# Designing a nanobody against a pyridoxamine 5'-phosphate oxidase domain protein

The target is a pyridoxamine 5'-phosphate oxidase N-terminal domain-containing protein from the Patescibacteria group.

Target sequence: MSQDFLDFLKKREPKLCVLATSSLDNQPASAVMGYAVLDDLTVICSTDKSSRKWSNLMQNPKVALVFGWGFDELNIQYHGMATLVESGDEFKKCEETYFNFHPESLEFKGIPETGYIKIKPIWTRMSDYSSDPPLIQEESFN

Starting nanobody (VHH): DVQLQESGGGLVQAGGSLRLSCAASGSLYHFFDVGWWRQAPGKEREFVARIMIRVGTELADSVKGRFTISIDSAENTLALQMNRLKPEDTAVYYCFADEEDAYWGQGTQVTVSS

Predicted starting complex, target first:
């Protein structure tokens, strides 16, 4: 399941997901995000630090992600915990990883106020609706 | 509180070229999406082109190969280069920027005569 998940995320185009965040007041928000993925299923998104999603994550690190929403592709639900990365060596690692996945976007490397959202999985569900019944695989992480 | 101001519209002969600009009062890089939509008389507003910041560029099928979208980071302007214009491209062209809040310009008229 983890390798099938990873293969799907690495091959999928465009490299977009939906990110859901919540304020401490339980106000949900969602947005389409570019993503990169590491071999340990860590997901990295790039955003502007002035965004409301960044402010939500400063106070509440719980996230949900969705990858794939068409009937002809895998559908993945992903619950995770976010760490915000703003500077230093970790920022440089996130930046390199992200633009390796988005080489057409290299012109955006180095934009001021950029932050990375580094997400570790807690639970994932991969659904394949190309069969009847659908093939469903779930995994919990610690 | 971001203001978008289009310029560069006008009258042009079919086959000609036109370059639209959109000046923004705040950094275009704060958004996920920046781009252009257009509206012909009596029709709904339709997608033309966009840049998904940090992701990539998309153009409507009807303009692929003829239009190019870009950002001038030094000027903080979004540009639409329109080549091989057709009468069907006649419309008001709107700049937009979107992330958590969406902003639209007032529009600039492009008229392509045959």

Residues are numbered sequentially along each chain, with no antibody numbering scheme. All structures and effects described here come from computation, not measurement.

The site on the target spans strands (L16, V32, M33, G34, S46, T47, D48, T114), helices (R52, K53, Y98, F99) and loops (K15, S50, S51, H102, S105, F108, I111). At the start, the binder's Y29, I51 and I53 gather around target F108. Binder H30 hydrogen-bonds to target D48, and binder F32 rests on target V32. From CDR2, R54 reaches target S46, T47, Y98 and T114, while V55 meets target L16 and S105. From CDR3, E99 and E100 face the target's stretch from S51 to K53.

Candidate 1. The R54G variant's predicted binding parallels that of the starting design. This CDR2 arginine lies against target S46 and T47 and hydrogen-bonds to Y98 and T114, whereas glycine only grazes target P14. The binder also adopts a different pose, so the tie says little about what arginine contributes in the original one. The starting design stays.

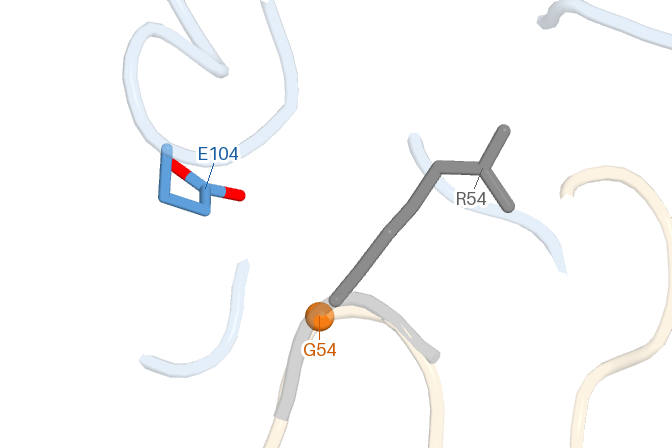
R54G near target E104, with the old binder laid onto the new pose; the old side chain is gray, the new one orange and the target's residues blue. Each close-up shows one of several predicted models, with close polar atoms joined by dashes; the text follows the consensus of the predictions, so the two can differ.

Candidate 2. Grafting E100D onto the starting design greatly improves its predicted grip on the target. In CDR3, glutamate sits against target S51 and R52 and hydrogen-bonds to the backbone of R52 and K53. Aspartate keeps all but the K53 bond and adds a salt bridge to R52. The charge is the same, so the likely benefit is geometric: a side chain one carbon shorter appears to position its carboxylate better for the arginine. This becomes the best design so far.

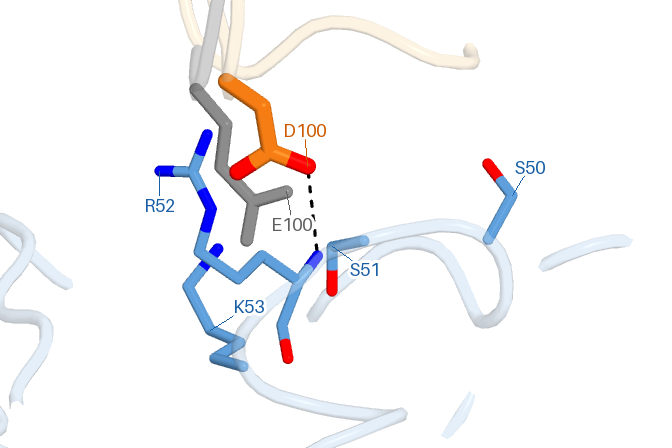
E100D beside target S50, S51, R52 and K53.

Candidate 3. The pair H30G and R54F is classed as strongly affinity-reducing in the prediction. In CDR1, glycine gives up histidine's hydrogen bond to target D48 and hardly reaches that residue. At binder position 54, phenylalanine fits against target S46, T47, Y98, F108 and T114 and keeps the backbone hydrogen bond to Y98, but its ring cannot make arginine's bond to T114. Either polar loss could matter, and neither swap is kept.

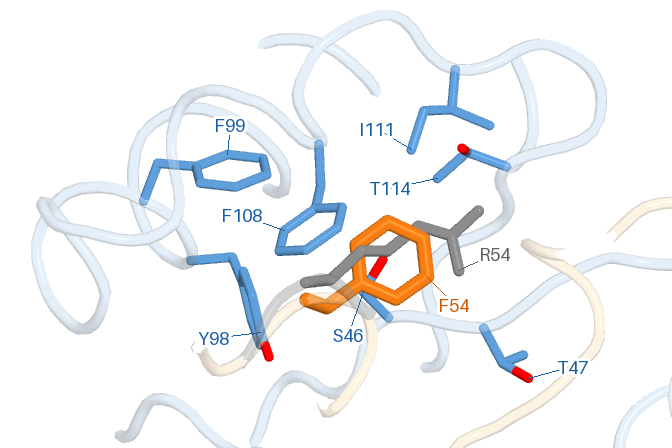
R54F among target S46, T47, Y98, F99, F108, I111 and T114.

Candidate 4. In this binder, Y29F with E99F reduces predicted binding. Removing the hydroxyl at position 29 leaves the contacts with target F108 and I111 intact. At binder position 99, a salt bridge to target K53 gives way to a ring lying against D48, S50 and S51. Binder H30 and F32 also lose their packing against target D48 and V32, respectively. A bulky ring on this polar surface may disturb its neighbours, although the two swaps cannot be separated. Both are dropped.

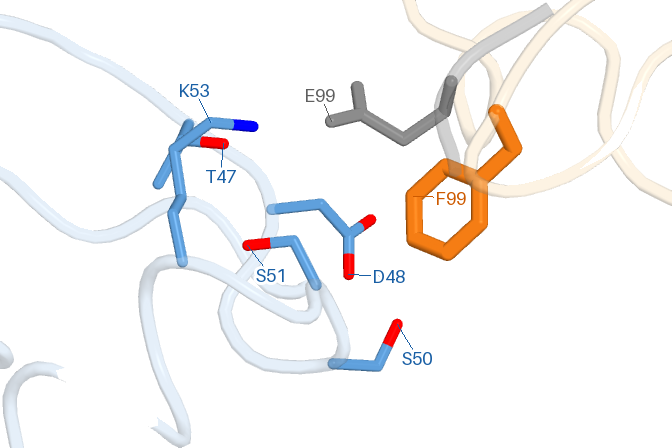
E99F beside target T47, D48, S50, S51 and K53.

Candidate 5. The variant carrying Y29L and H30K is predicted to outperform the best design so far. Leucine covers target F108 and I111 as tyrosine does, suggesting that this hydrophobic patch needs no aromatic partner. Lysine loses histidine's hydrogen bond but stays against target D48, where a positive charge is plausibly welcome, though no salt bridge appears. Binder R54 also shifts its hydrogen bond from target T114 to S46 and gains contact with T47 and F99. The credit belongs to the pair, and both are carried forward.

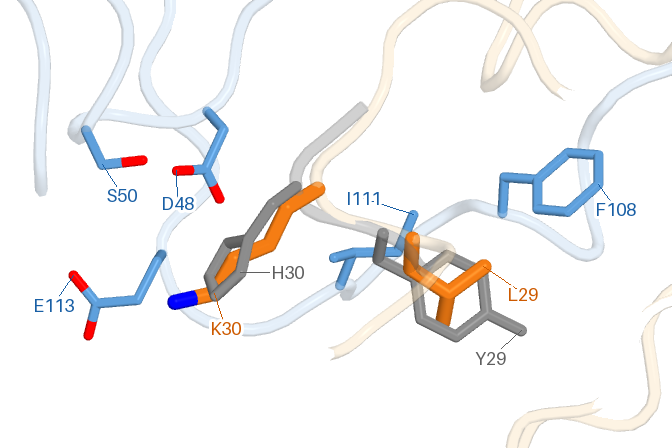
Y29L and H30K with target D48, S50, F108, I111 and E113.

Candidate 6. Adding G56D leaves the predicted grip on the target about the same. This CDR2 glycine makes a backbone hydrogen bond to target S105. Aspartate lacks that bond and brings a negative charge close to target E104. Both changes look unfavorable, so the contacts do not explain the tie. G56 is retained.

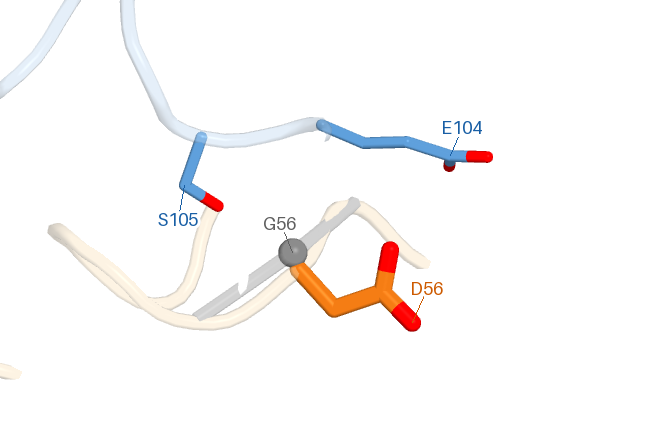
G56D beside target E104 and S105.

Candidate 7. For L29D with F32T, the computed verdict is a large loss of affinity. Aspartate still touches target I111 but loses F108, placing a charge on a nonpolar patch. Threonine loses the ring's contact with target V32 and only brushes K53. Binder M52 gains contacts with target L16, V32 and M33, evidently without making up the difference. The loss of hydrophobic cover at these CDR1 positions is a likely cause, and both swaps are discarded.

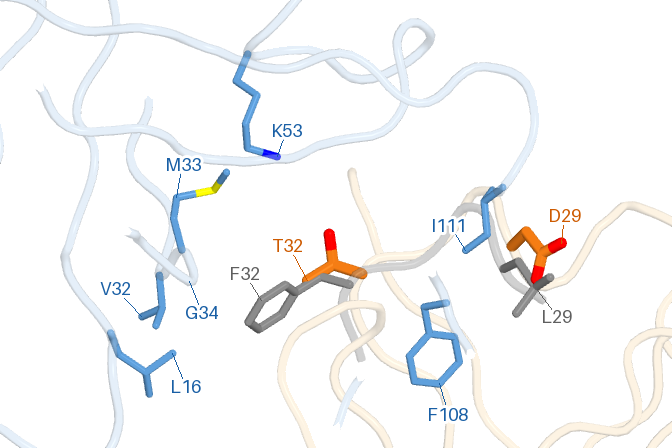
L29D and F32T with target L16, V32, M33, G34, K53, F108 and I111.

Candidate 8. Together, R54K and E99L boost predicted binding. Like arginine, lysine lies against target Y98 and F99 and makes the backbone hydrogen bond to Y98. It gives up packing on target S46 and T47, but hydrogen-bonds to both S46 and T114, where arginine bonds only to S46. A flexible carbon chain with a donor at its tip seems well suited to this mix of rings and hydroxyls. Leucine at binder position 99 trades the salt bridge to target K53 for contact with S51, so that bridge is not essential. Neither swap is isolated, and both join the best design so far.

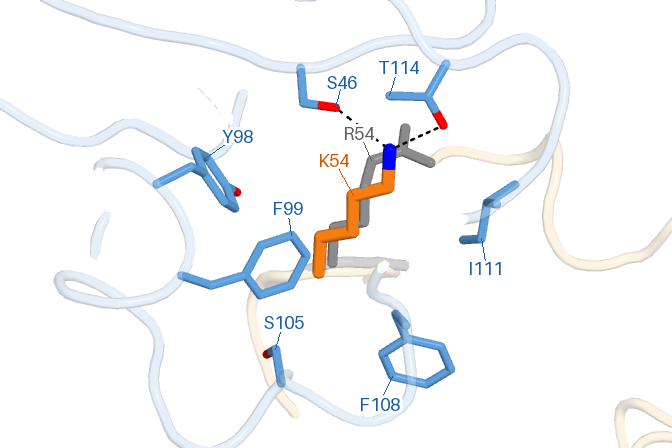
R54K among target S46, Y98, F99, S105, F108, I111 and T114.

Candidate 9. The K30S and F32W variant is expected to underperform the best design so far. Serine stays against target D48 and adds a hydrogen bond to it. Tryptophan keeps phenylalanine's contacts with target V32 and M33 and extends to L16. These added contacts do not account for the decline, though the lost positive charge or the larger ring might. K30 and F32 stay.

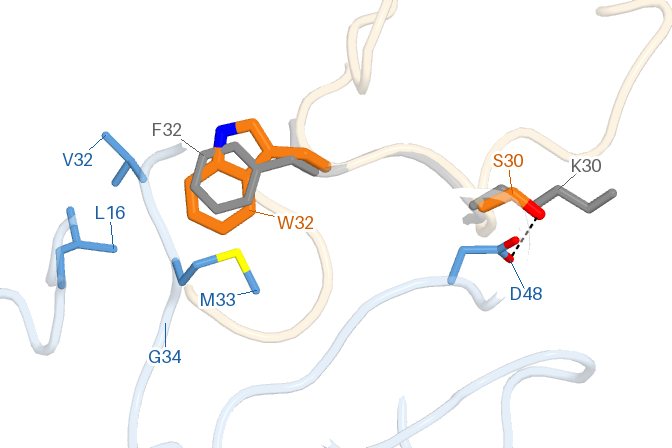
F32W and K30S with target L16, V32, M33, G34 and D48.

Candidate 10. Introducing I53V and D100P greatly loosens the predicted grip. The model cannot place this variant on the target with confidence, so only the old contacts can be discussed. Binder I53, in CDR2, rests on target F108, and valine is a carbon smaller. Binder D100 holds target R52 through a salt bridge and a hydrogen bond, whereas proline has no charge and restricts the loop's shape. Either change could contribute, and neither is kept.

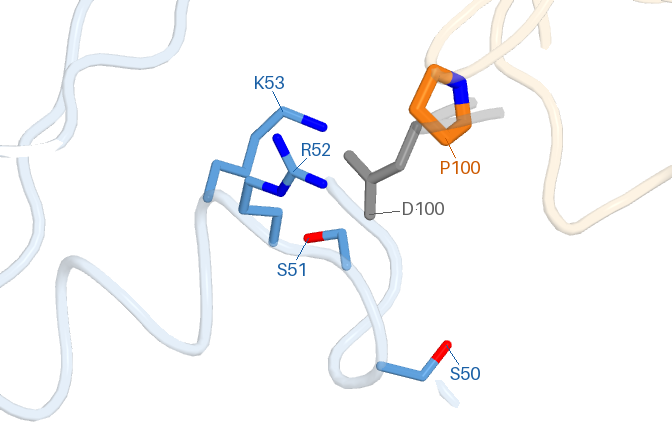
D100P with target S50, S51, R52 and K53.

Candidate 11. The combination of K30N and D100E falls in the strongly affinity-reducing class by prediction. Asparagine makes only glancing contact with target D48, I111 and P112. Glutamate keeps the packing on target S51 and R52 and the bond to the R52 backbone, but loses the salt bridge. Binder L99 also comes away from target S51. The result agrees with candidate 2 on the value of aspartate, although K30N may share the blame. Both swaps are set aside.

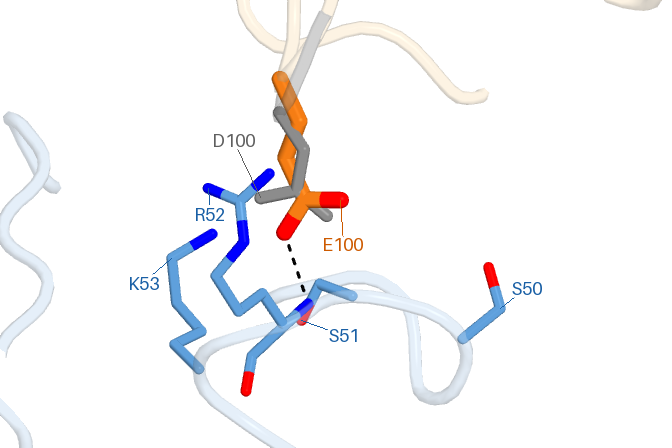
D100E beside target S50, S51, R52 and K53.

Candidate 12. In this binder, K54L with V55I sharply reduces predicted binding. Leucine keeps the backbone bond to target Y98 and lies against Y98, F99 and F108, but cannot hydrogen-bond to S46 or T114. Isoleucine preserves valine's contacts with target L16 and S105 and adds G34 and H102. As in candidate 3, a nonpolar residue at binder position 54 accompanies a large decline, suggesting that extra packing does not replace the polar tip. V55I could also contribute, and neither is retained.

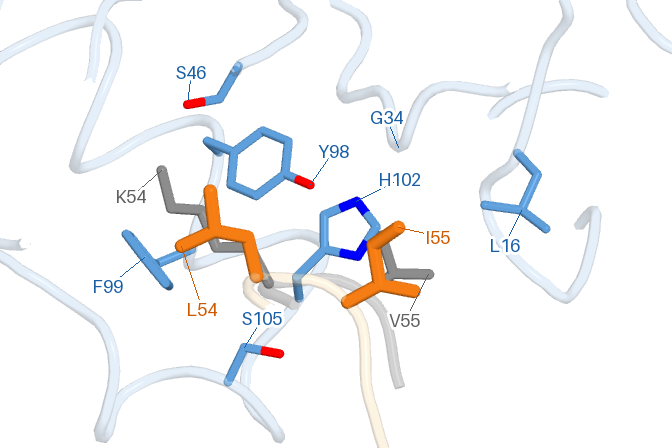
K54L and V55I with target L16, G34, S46, Y98, F99, H102 and S105.

Candidate 13. With K54G and L99D, modelled binding falls below that of the best design so far. Glycine keeps only the backbone bond to target Y98, losing the bonds to S46 and T114 and the aromatic packing. Aspartate exchanges leucine's contact with target S51 for a salt bridge to K53, which apparently does not compensate. Glycine is tolerated in candidate 1, but in another pose and another sequence background. K54 and L99 stay.

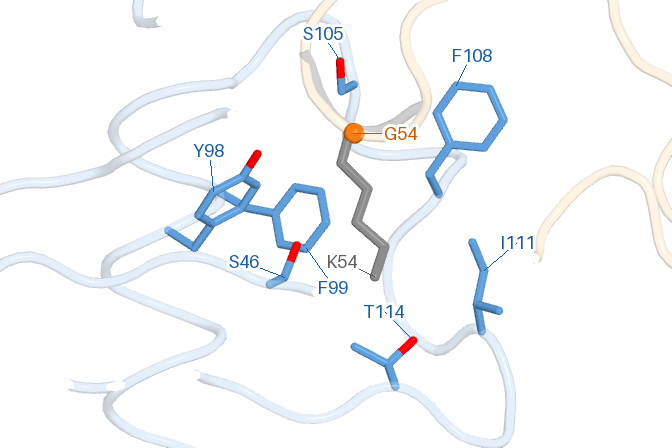
K54G among target S46, Y98, F99, S105, F108, I111 and T114.

Candidate 14. Grafting F32I onto the best design so far loosens its predicted grip. Phenylalanine lies against target V32 and M33, while isoleucine only skims V32 and K53. This single swap shows that hydrophobicity alone is not enough here. The ring's reach and flat shape probably matter, so F32 is kept.

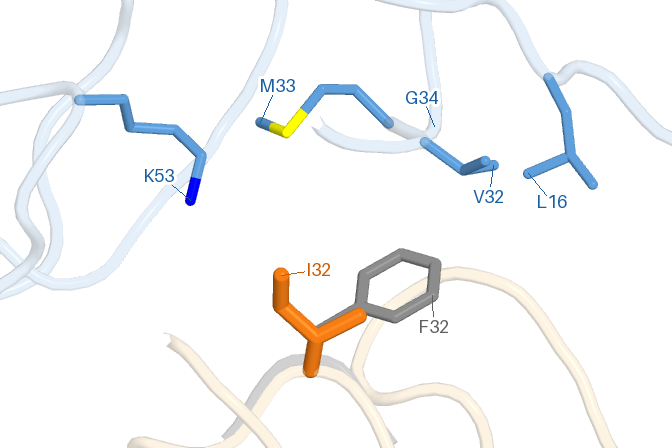
F32I with target L16, V32, M33, G34 and K53.

Candidate 15. The CDR3 pair L99K and D101W is predicted to be strongly affinity-reducing. Lysine replaces leucine's contact with target S51 with a hydrogen bond to S50. Binder position 101 scarcely meets target R52 as either aspartate or tryptophan, yet the neighbouring D100 loses its salt bridge to R52. That indirect loss is a plausible cause, as is making the loop more positive beside target R52 and K53. Neither swap is kept.

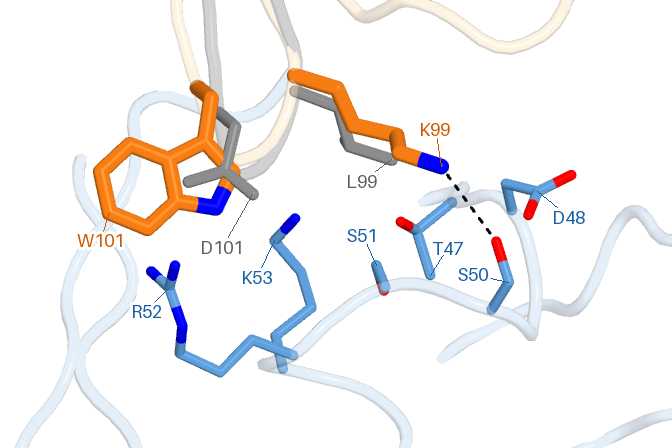
L99K and D101W with target T47, D48, S50, S51, R52 and K53.

The best design overall is candidate 8, which carries Y29L, H30K, R54K, E99L and E100D. Its predicted binding is far better than that of the starting design, and its interface is modelled with confidence.

Final sequence: DVQLQESGGGLVQAGGSLRLSCAASGSLLKFFDVGWWRQAPGKEREFVARIMIKVGTELADSVKGRFTISIDSAENTLALQMNRLKPEDTAVYYCFADLDDAYWGQGTQVTVSS

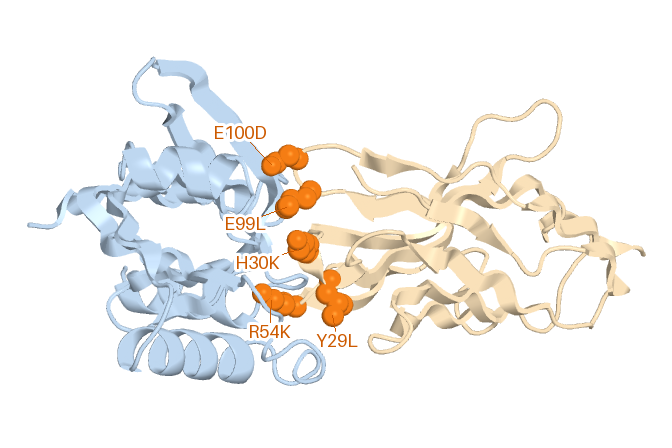
The whole final complex, with the target pale blue, the binder pale orange and the side chains that differ from the start shown as orange spheres.

The predictions favor a binder that combines hydrophobic cover with a few well-placed polar groups. The clearest preference is for aspartate at binder position 100, paired with target R52. Phenylalanine is favored at binder position 32, against target V32 and M33. Target F108 is covered by the nonpolar binder residues L29, I51, I53 and framework I71, with L29 also reaching target I111, while binder M52 and V55 cover target L16.

Evidence from paired swaps favors lysine at binder position 54, where it lies along target Y98 and F99 and bonds to S46 and T114. It also supports lysine at binder position 30, beside target D48, and leucine at 99, against target S51.

The predictions argue against glutamate at binder position 100 and isoleucine at 32. More tentatively, they disfavor a negative charge at 29, a large nonpolar side chain at 54, and CDR3 changes that disturb the salt bridge to target R52. Additional contacts alone are no sign of better predicted binding.